Mutating a minibinder against a Microbacterium Htaa protein

The target is an Htaa domain-containing protein from an unclassified Microbacterium, possibly just one domain of it: MTRGLTWGLKRSFRDYVAGIDDGRETADGGARIDGAGFFFPLAHEGEVVRFSGRVALSAYSGLLELRIEDPWVEREGEGWVLTILDPTSRSQPRARLPLCVLTETDSADDGDDGRGFRTLETRLAPSGARLFDGVYVPGSLLDPVRFVGVQPPSEIAAATRG

The starting minibinder: MIFKEVTKEELKKFMKKEGADSSEVINRIEEVKKKYGVKDVILFAAMIPDEKGNRYLKVKVEFIKDGKEKEEKFSYKMPPQ

Here is the predicted structure of the unmutated complex.
């Protein structure tokens, strides 16, 4: 089992892009795409769990473009935040953008039966909503992220940060 | 979405391809230039959908005024796909 993060982003948005004549999804840096979603391979286990790779959605000769690059997950309060490299950042190193807030689900299907999966409820963070230019408001429910063969950061790491 | 830097001609071509007349958008860009008394601007554009299936061309006009970077944004409702 290849360890990493799977994420469908939001099915309705992926469908919207697919319906545009030149709509496309691309993957680089070890990321993969299929009909079920995106996959980002694990790069580092630590107090910040780092995944690598890039997925871009584009259409309208590049006038619609969304880039998700190097998602990292770290503990924040009772949940987690998923950050990406800010596609609009020109700083060195490039700034990170908080994209999503992740929380525990009610489901017993989080992978505790020995399959090594952990699924978290995923909602758009305020800074992530700006990346979508108002298509979705802050707090909008997105497709859940799923950890494969790795667990999200522990409470001890989050408490130390903050 | 990421705003893409475009030329005025690229914007005209895109709008024509998508079934829109570019006159209003071009006029608004020129109005920004006149309002601030600037000759040189950098244009950016993005296509933004809404939940009702409408699609908007958002245009960002960047320029320098009195040594400071400034911008103006406006939206144009594009015809249906």
């Amino acid at each position: 089992m290849t360890r990493g993060l799977t994420w469908g982003l939001k099915r309705s948005f992926r469908d919207y892009v697919a319906g545009i004549d030149d709509g496309r999804e691309t993957a680089d840096g070890g990321a993969r795409i299929d009909g079920a979603g995106f996959f980002f391979p694990l790069a580092h286990e630590g107090e910040v769990v780092r995944f690598s790779g890039r997925v871009a959605l584009s259409a309208y000769s590049g006038l619609l473009e969304l880039r998700i690059e190097d998602p990292w997950v770290e503990r924040e309060g009772e949940g987690w935040v998923l950050t990406i490299l800010d596609p609009t950042s020109r700083s060195q190193p490039r700034a990170r953008l908080p994209l999503c807030v992740l929380t525990e689900t009610d489901s017993a299907d989080d992978g505790d039966d020995g399959r090594g999966f952990r699924t978290l409820e995923t909602r758009l963070a305020p800074s992530g909503a700006r990346l979508f230019d108002g298509v979705y408001v802050p707090g909008s429910l997105l497709d859940p992220v799923r950890f494969v063969g790795v667990q999200p950061p522990s409470e001890i790491a989050a408490a130390t940060r903050g | 979405m990421i705003f893409k830097e475009v030329t005025k001609e690229e914007l005209k071509k895109f709008m024509k391809k998508e079934g829109a007349d570019s006159s209003e958008v071009i006029n608004r860009i020129e109005e920004v230039k006149k309002k601030y008394g600037v000759k040189d601007v950098i244009l950016f554009a993005a296509m933004i959908p809404d939940e009702k299936g409408n699609r908007y061309l958002k245009v960002k006009v960047e320029f320098i005024k009195d040594g400071k970077e400034k911008e103006e944004k406006f939206s144009y409702k594009m015809p249906p796909q």

All structures and binding effects here come from computed models of the complex, not from measurements.

Should M1L, F14Y and P49L go into the affinity-maturation round? Binder Met1 rests on target Phe13 and Phe132, binder Phe14 on target Tyr60 and Leu63, and binder Pro49 on target Tyr16 and Val135.

Prediction: No; they seem to undermine binding, so the starting design remains the template, the best design so far. The new Leu49 reaches target Phe13 and Leu64, but binder Leu1 loses both phenylalanines and binder Tyr14 loses target Tyr60. The lost aromatic packing may outweigh the gain.

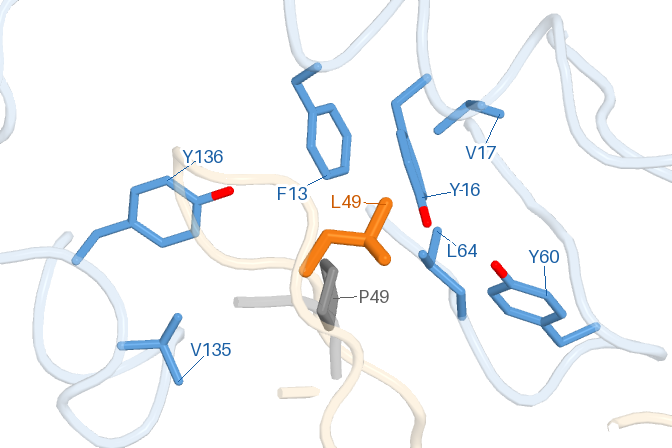
P49L near target Phe13, Tyr16 and Leu64, with the old side chain gray, the new one orange and target residues blue. Only one of the repeated predictions is pictured each time, with dashes for its possible hydrogen bonds; a bond that most other predictions lack is treated as absent in the text.

Is A46S affinity-enhancing, affinity-reducing or affinity-neutral? Ala46, in the binder's first strand, only grazes target Leu63.

Prediction: Affinity-neutral, and the template stays. The serine hydrogen-bonds to that leucine's backbone, but backbone bonds at the binder's N-terminus rearrange, perhaps cancelling the benefit.

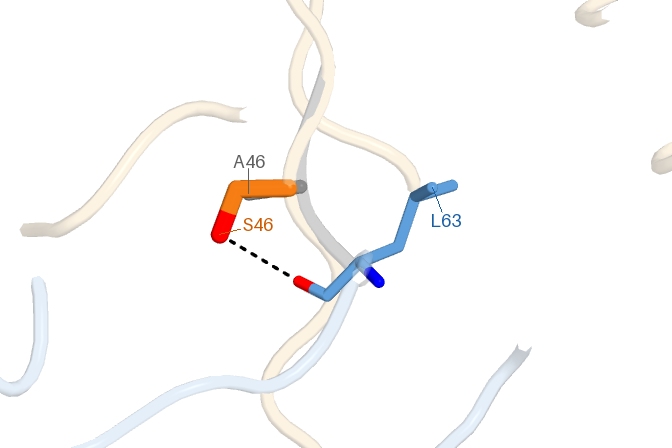
A46S beside target Leu63.

Would F3M, F14A and L57S hurt how this binder sticks? Phe14, in its first helix, lies against target Tyr60 and Leu63, while binder Phe3 and Leu57 skim target Asp133 and Leu63, respectively.

Prediction: Yes, they're expected to hurt badly. Binder Ala14 hardly reaches target Leu63, and the other replacements make no lasting contact. Removing the ring at position 14 probably leaves a hydrophobic patch poorly covered, though this mutant doesn't isolate that effect.

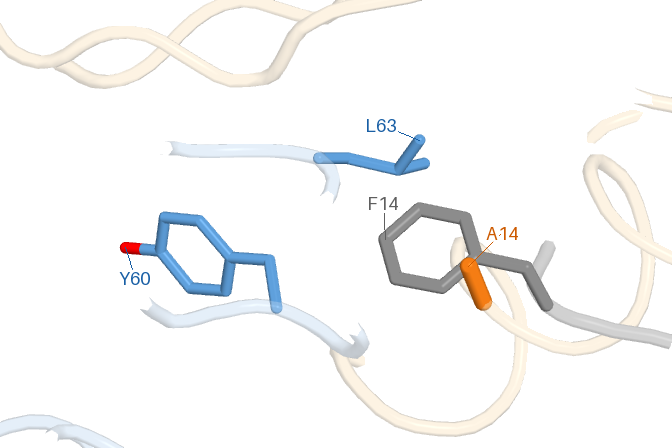
F14A with target Tyr60 and Leu63.

Should M1E, A45L and P49M be carried forward? Binder Met1 and Pro49 touch the target's aromatic residues, and binder Ala45 brushes target Leu63.

Prediction: No; they seem to undermine binding severely. The binder can no longer be placed reliably, so its contacts are unknown. A charge beside phenylalanines, or extra bulk in the first strand, could be responsible.

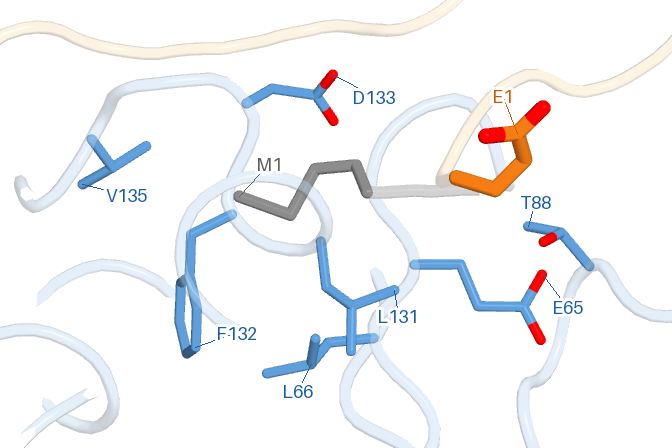
M1E, overlaid on the earlier pose, near target Leu131, Phe132 and Asp133.

How would you categorise I2L, I48F and R55Y? Binder Ile2 pairs backbones with target Glu65 and touches target Arg67 and Pro87. Binder Ile48 meets target Asp133, and binder Arg55 grazes target Tyr16 and Tyr60.

Prediction: Affinity-reducing. The new Phe48 adds target Phe132 and Val135, and the new Tyr55 leans on target Tyr16. However, binder Leu2 moves to target Leu131 and Phe132, and losing its backbone pairing may cost more than the rings earn.

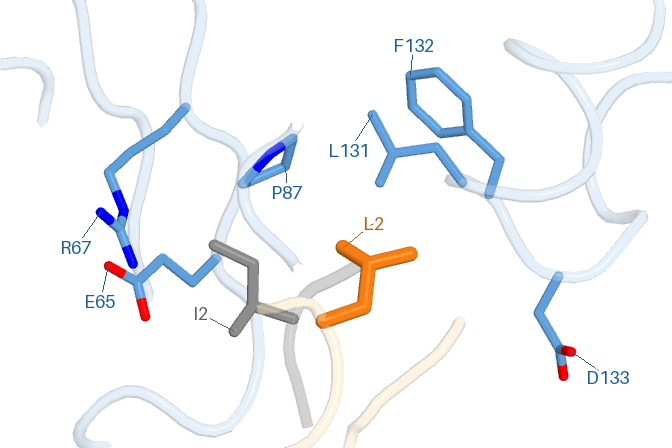
I2L with target Glu65, Pro87, Leu131 and Phe132.

Would K4V, V6E and R55H weaken binding? Binder Lys4 hydrogen-bonds to the backbone of target Ser61 and lies along target Gly62 and Leu63. Binder Val6 and Arg55 make only glancing contact.

Prediction: Yes, they're predicted to weaken it greatly. No dependable binding position emerges, so contacts can't explain the result. Losing the lysine's hold on the target loop is one possibility.

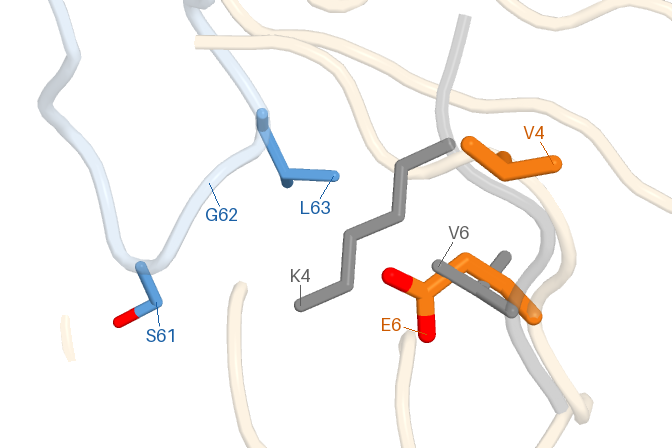
K4V and V6E, overlaid on the earlier pose, beside target Ser61, Gly62 and Leu63.

Do I2L, A46V and I48E belong in affinity maturation? Binder Ile2 pairs with target Glu65, binder Ala46 skims target Leu63, and binder Ile48 rests on target Asp133.

Prediction: No; they seem to damage binding heavily. The modelled complex is too uncertain to read, but a glutamate facing the target's aspartate could plausibly repel it.

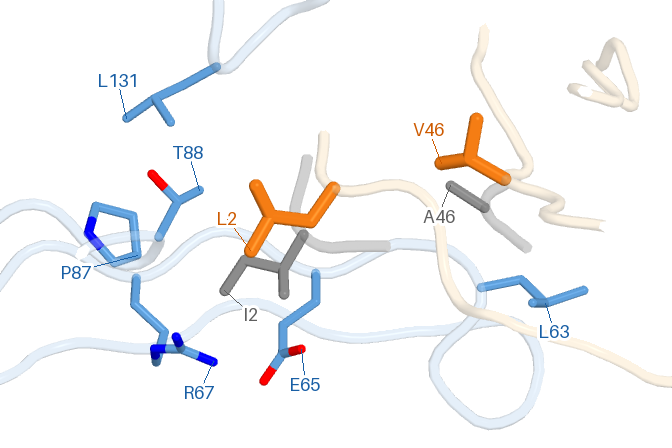
I2L and A46V with target Leu63, Glu65 and Pro87.

Which category fits I2L, K4H and E18A? Binder Ile2 and Lys4 hold the target stretch from Ser61 to Arg67, while Glu18, in the binder's first helix, leans on target Tyr60.

Prediction: Strongly affinity-reducing. The new His4 hydrogen-bonds to target Gly62 and Glu65, and binder Leu2 keeps the backbone pairing but loses target Arg67. Target Tyr60 loses both the glutamate's packing and a hydrogen bond from binder Gln81, which may explain part of the drop.

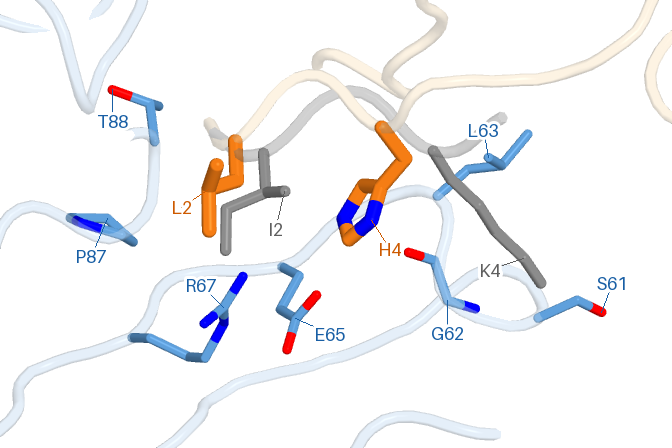
I2L and K4H near target Ser61, Gly62, Glu65 and Arg67.

Would R55S, L57K and Q81L loosen the binder's grip? Its second-strand Arg55 and Leu57 touch lightly, while its terminal Gln81 meets target Ile20 and hydrogen-bonds to target Gly19 and Tyr60.

Prediction: Yes, they should loosen it a great deal. The binder shifts, its Lys57 bonding to target Tyr60 and its Ser55 and Leu81 reaching target Val135. Its Met1 loses target Phe13 and a backbone bond to target Leu131, suggesting that the new contacts come at the N-terminus's expense.

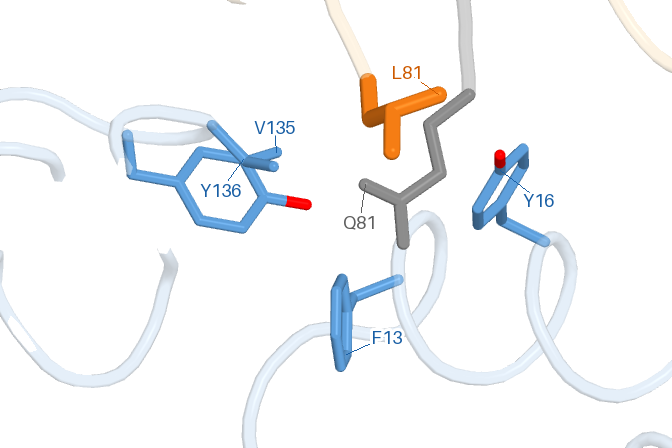
Q81L near target Tyr16 and Val135, with the old binder overlaid on the new pose.

Should K8E, S23T and S75R go forward? These positions lie in the binder's first helix, second helix and third strand, and none touches the target consistently.

Prediction: Yes; they seem to boost binding, and this mutant becomes the template. The new residues make no steady contact either, so the contacts don't explain the gain.

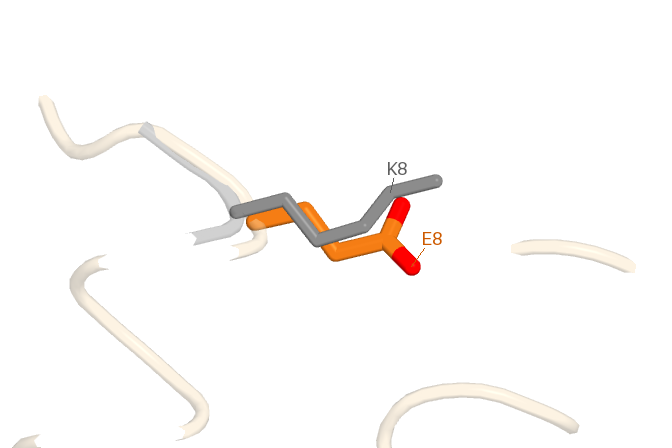
K8E, with no target residue close enough to draw.

Are F14E, A46G and I48E enhancing, reducing or neutral for affinity? Binder Phe14 covers target Tyr60 and Leu63, binder Ala46 brushes that leucine, and binder Ile48 meets target Asp133.

Prediction: Strongly affinity-reducing. The new Glu14 keeps both partners and bonds to target Ser61, but the new Glu48 puts a negative charge beside target Asp133. Repulsion is a likely contributor, and glycine may also loosen the strand.

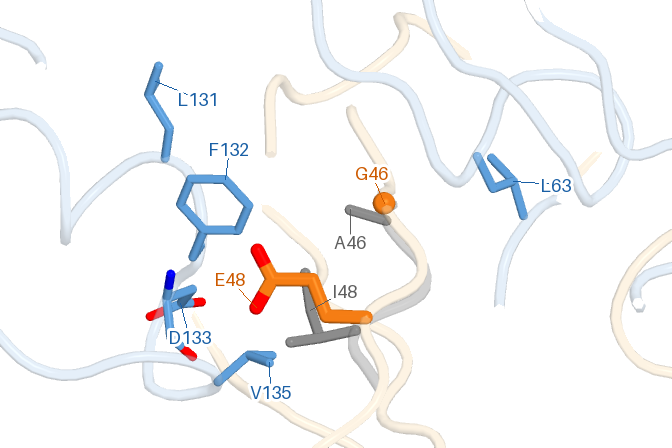
I48E and A46G with target Leu63, Phe132 and Asp133.

Would F3H hurt binding? In this template, Phe3 of the binder's N-terminal loop has no stable target partner.

Prediction: No, it should help, actually, and it joins the template. The histidine only grazes target Asp133, while binder Met1 gains target Leu66. A smaller, polar ring may suit the acidic neighbour and let the loop settle.

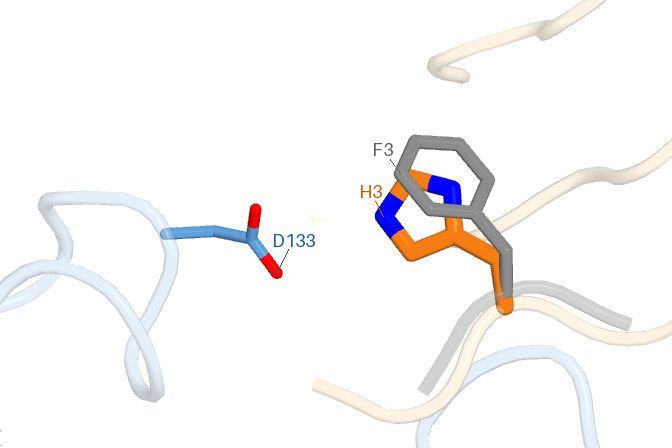
F3H beside target Asp133.

Should E10Q, I48V and K58I enter affinity maturation? Binder Glu10 makes no steady contact, binder Ile48 lies against target Asp133, and binder Lys58 forms a salt bridge with that aspartate.

Prediction: Yes; they seem to strengthen binding, and all three enter the template. Binder Val48 now sits against target Phe132 and Val135, binder Ile58 touches target Asp133, and binder His3 hydrogen-bonds to it. Better hydrophobic fit may outweigh the lost salt bridge, though no single replacement can take the credit.

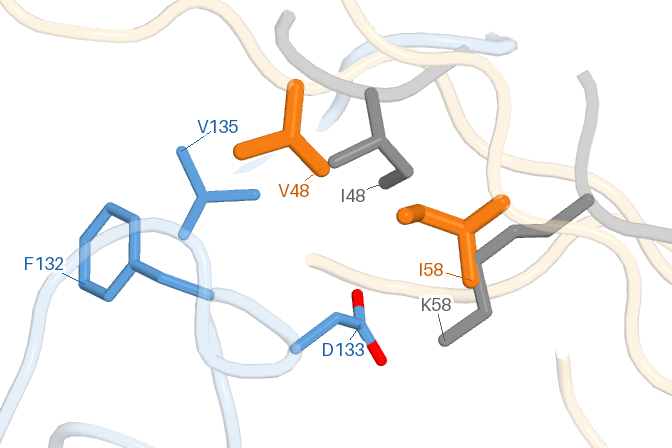
I48V and K58I with target Phe132, Asp133 and Val135.

How should E18R, E51P and I58R be categorised? Binder Glu18 touches target Tyr60, the binder's loop residue Glu51 forms a salt bridge with target Lys10, and binder Ile58 meets target Asp133.

Prediction: Strongly affinity-reducing. The new Arg18 and Arg58 form salt bridges with target Asp22 and Asp133, respectively. However, the bridge to target Lys10 disappears, as does binder His3's hydrogen bond. Those losses, or proline's constraint on the loop, may dominate.

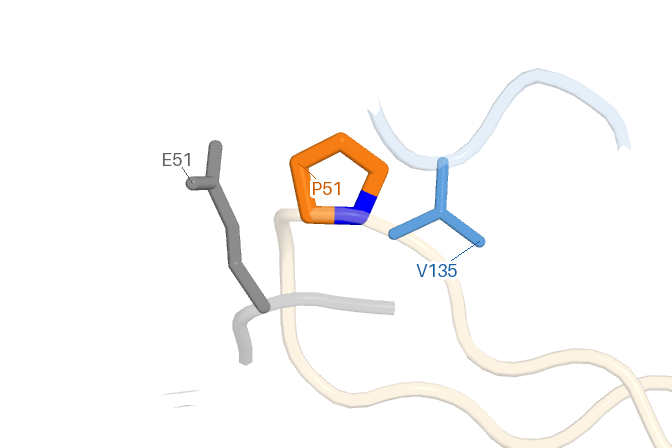
E51P near target Val135, with the old binder overlaid on the new pose.

Would I2V, F14Y and A46L make the binder stick less well? Its Ile2 touches target Glu65, Arg67 and Pro87, its Phe14 covers target Tyr60 and Leu63, and its Ala46 skims that leucine.

Prediction: Yes, much less well, by the model. Binder Val2 keeps its backbone bond but packs against only target Pro87. Binder Tyr14 keeps both partners, and binder Leu46 adds only glancing contacts. Binder Met1 also loses its bond to target Leu131, so a loosened N-terminus is a plausible cause.

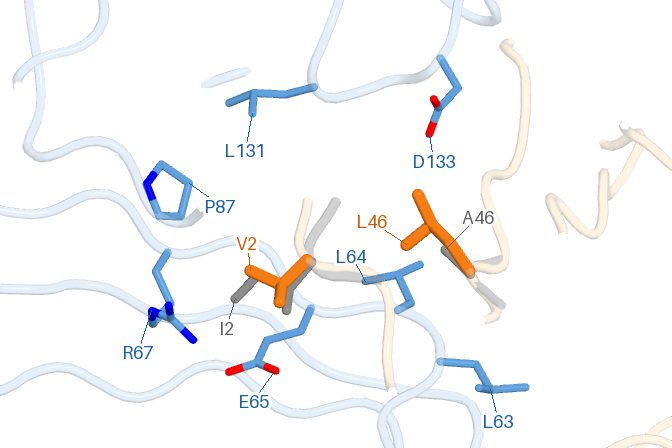
I2V and A46L near target Leu63, Glu65, Pro87 and Leu131.

Should M1Y, E51H and I58H be kept? Binder Met1 nestles against target Phe13, Leu66 and Phe132, binder Glu51 pairs with target Lys10, and binder Ile58 touches target Asp133.

Prediction: No; they seem to undermine binding. The tyrosine keeps both phenylalanines but loses target Leu66, and the histidines hardly reach the target. Thinner packing and the missing bridge to target Lys10 probably contribute.

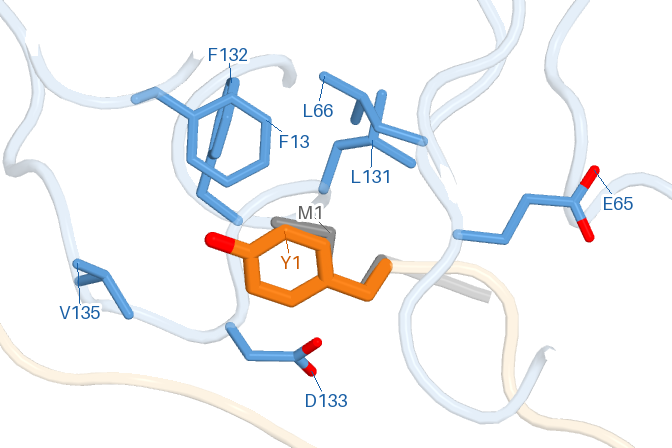
M1Y with target Phe13, Leu66 and Phe132.

Is A45D affinity-enhancing, affinity-reducing or affinity-neutral? Ala45, in the binder's first strand, lightly touches target Leu63.

Prediction: Strongly affinity-reducing. The aspartate presses against that leucine, and binder Lys4 trades its bond to target Ser61 for a salt bridge with target Glu65. The likely cost is stripping water from a charge to place it against a hydrophobic side chain.

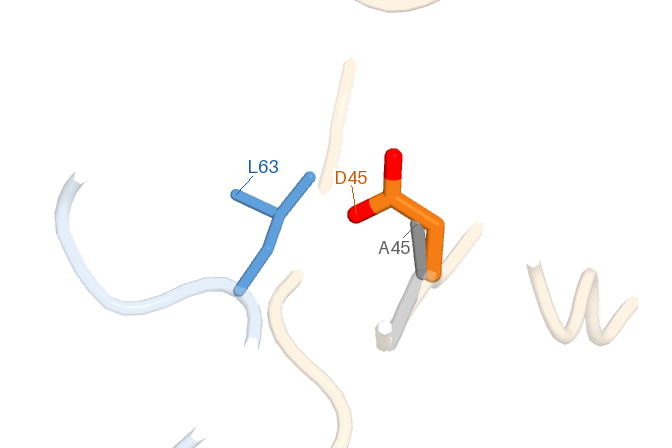
A45D beside target Leu63.

The best design, predicted to bind far better than the start, carries F3H, K8E, E10Q, S23T, I48V, K58I and S75R: MIHKEVTEEQLKKFMKKEGADSTEVINRIEEVKKKYGVKDVILFAAMVPDEKGNRYLIVKVEFIKDGKEKEEKFRYKMPPQ

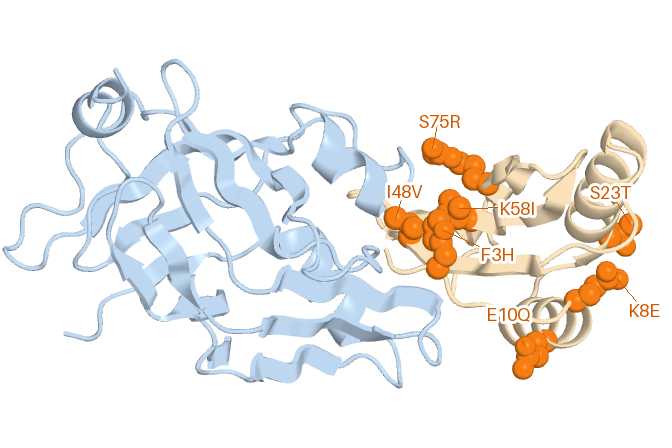
The final complex, with the target pale blue, the binder pale orange and changed side chains as orange spheres.

The predictions favor a binder that covers two hydrophobic areas. Target Tyr60 and Leu63 take the binder's aromatic Phe14 and flexible Met47. The area around target Phe13, Phe132 and Val135 takes binder Met1 and the compact Val48 and Pro49. Backbone hydrogen bonds from binder Met1, Ile2 and Met47 to target Leu131, Glu65 and Leu63 secure this arrangement, with isoleucine packing most fully at position 2.

Around that core, the models favor polar partners: binder His3 and Lys73 for target Asp133, binder Lys4 for the backbone of target Ser61, and binder Glu51 for target Lys10. They disfavor acidic residues at binder positions 45 and probably 48, a small residue at 14, and new contacts gained by disturbing the N-terminus. Most replacements came in groups, so the firmest single-position lessons are to prefer histidine over phenylalanine at 3 and to keep aspartate out of 45.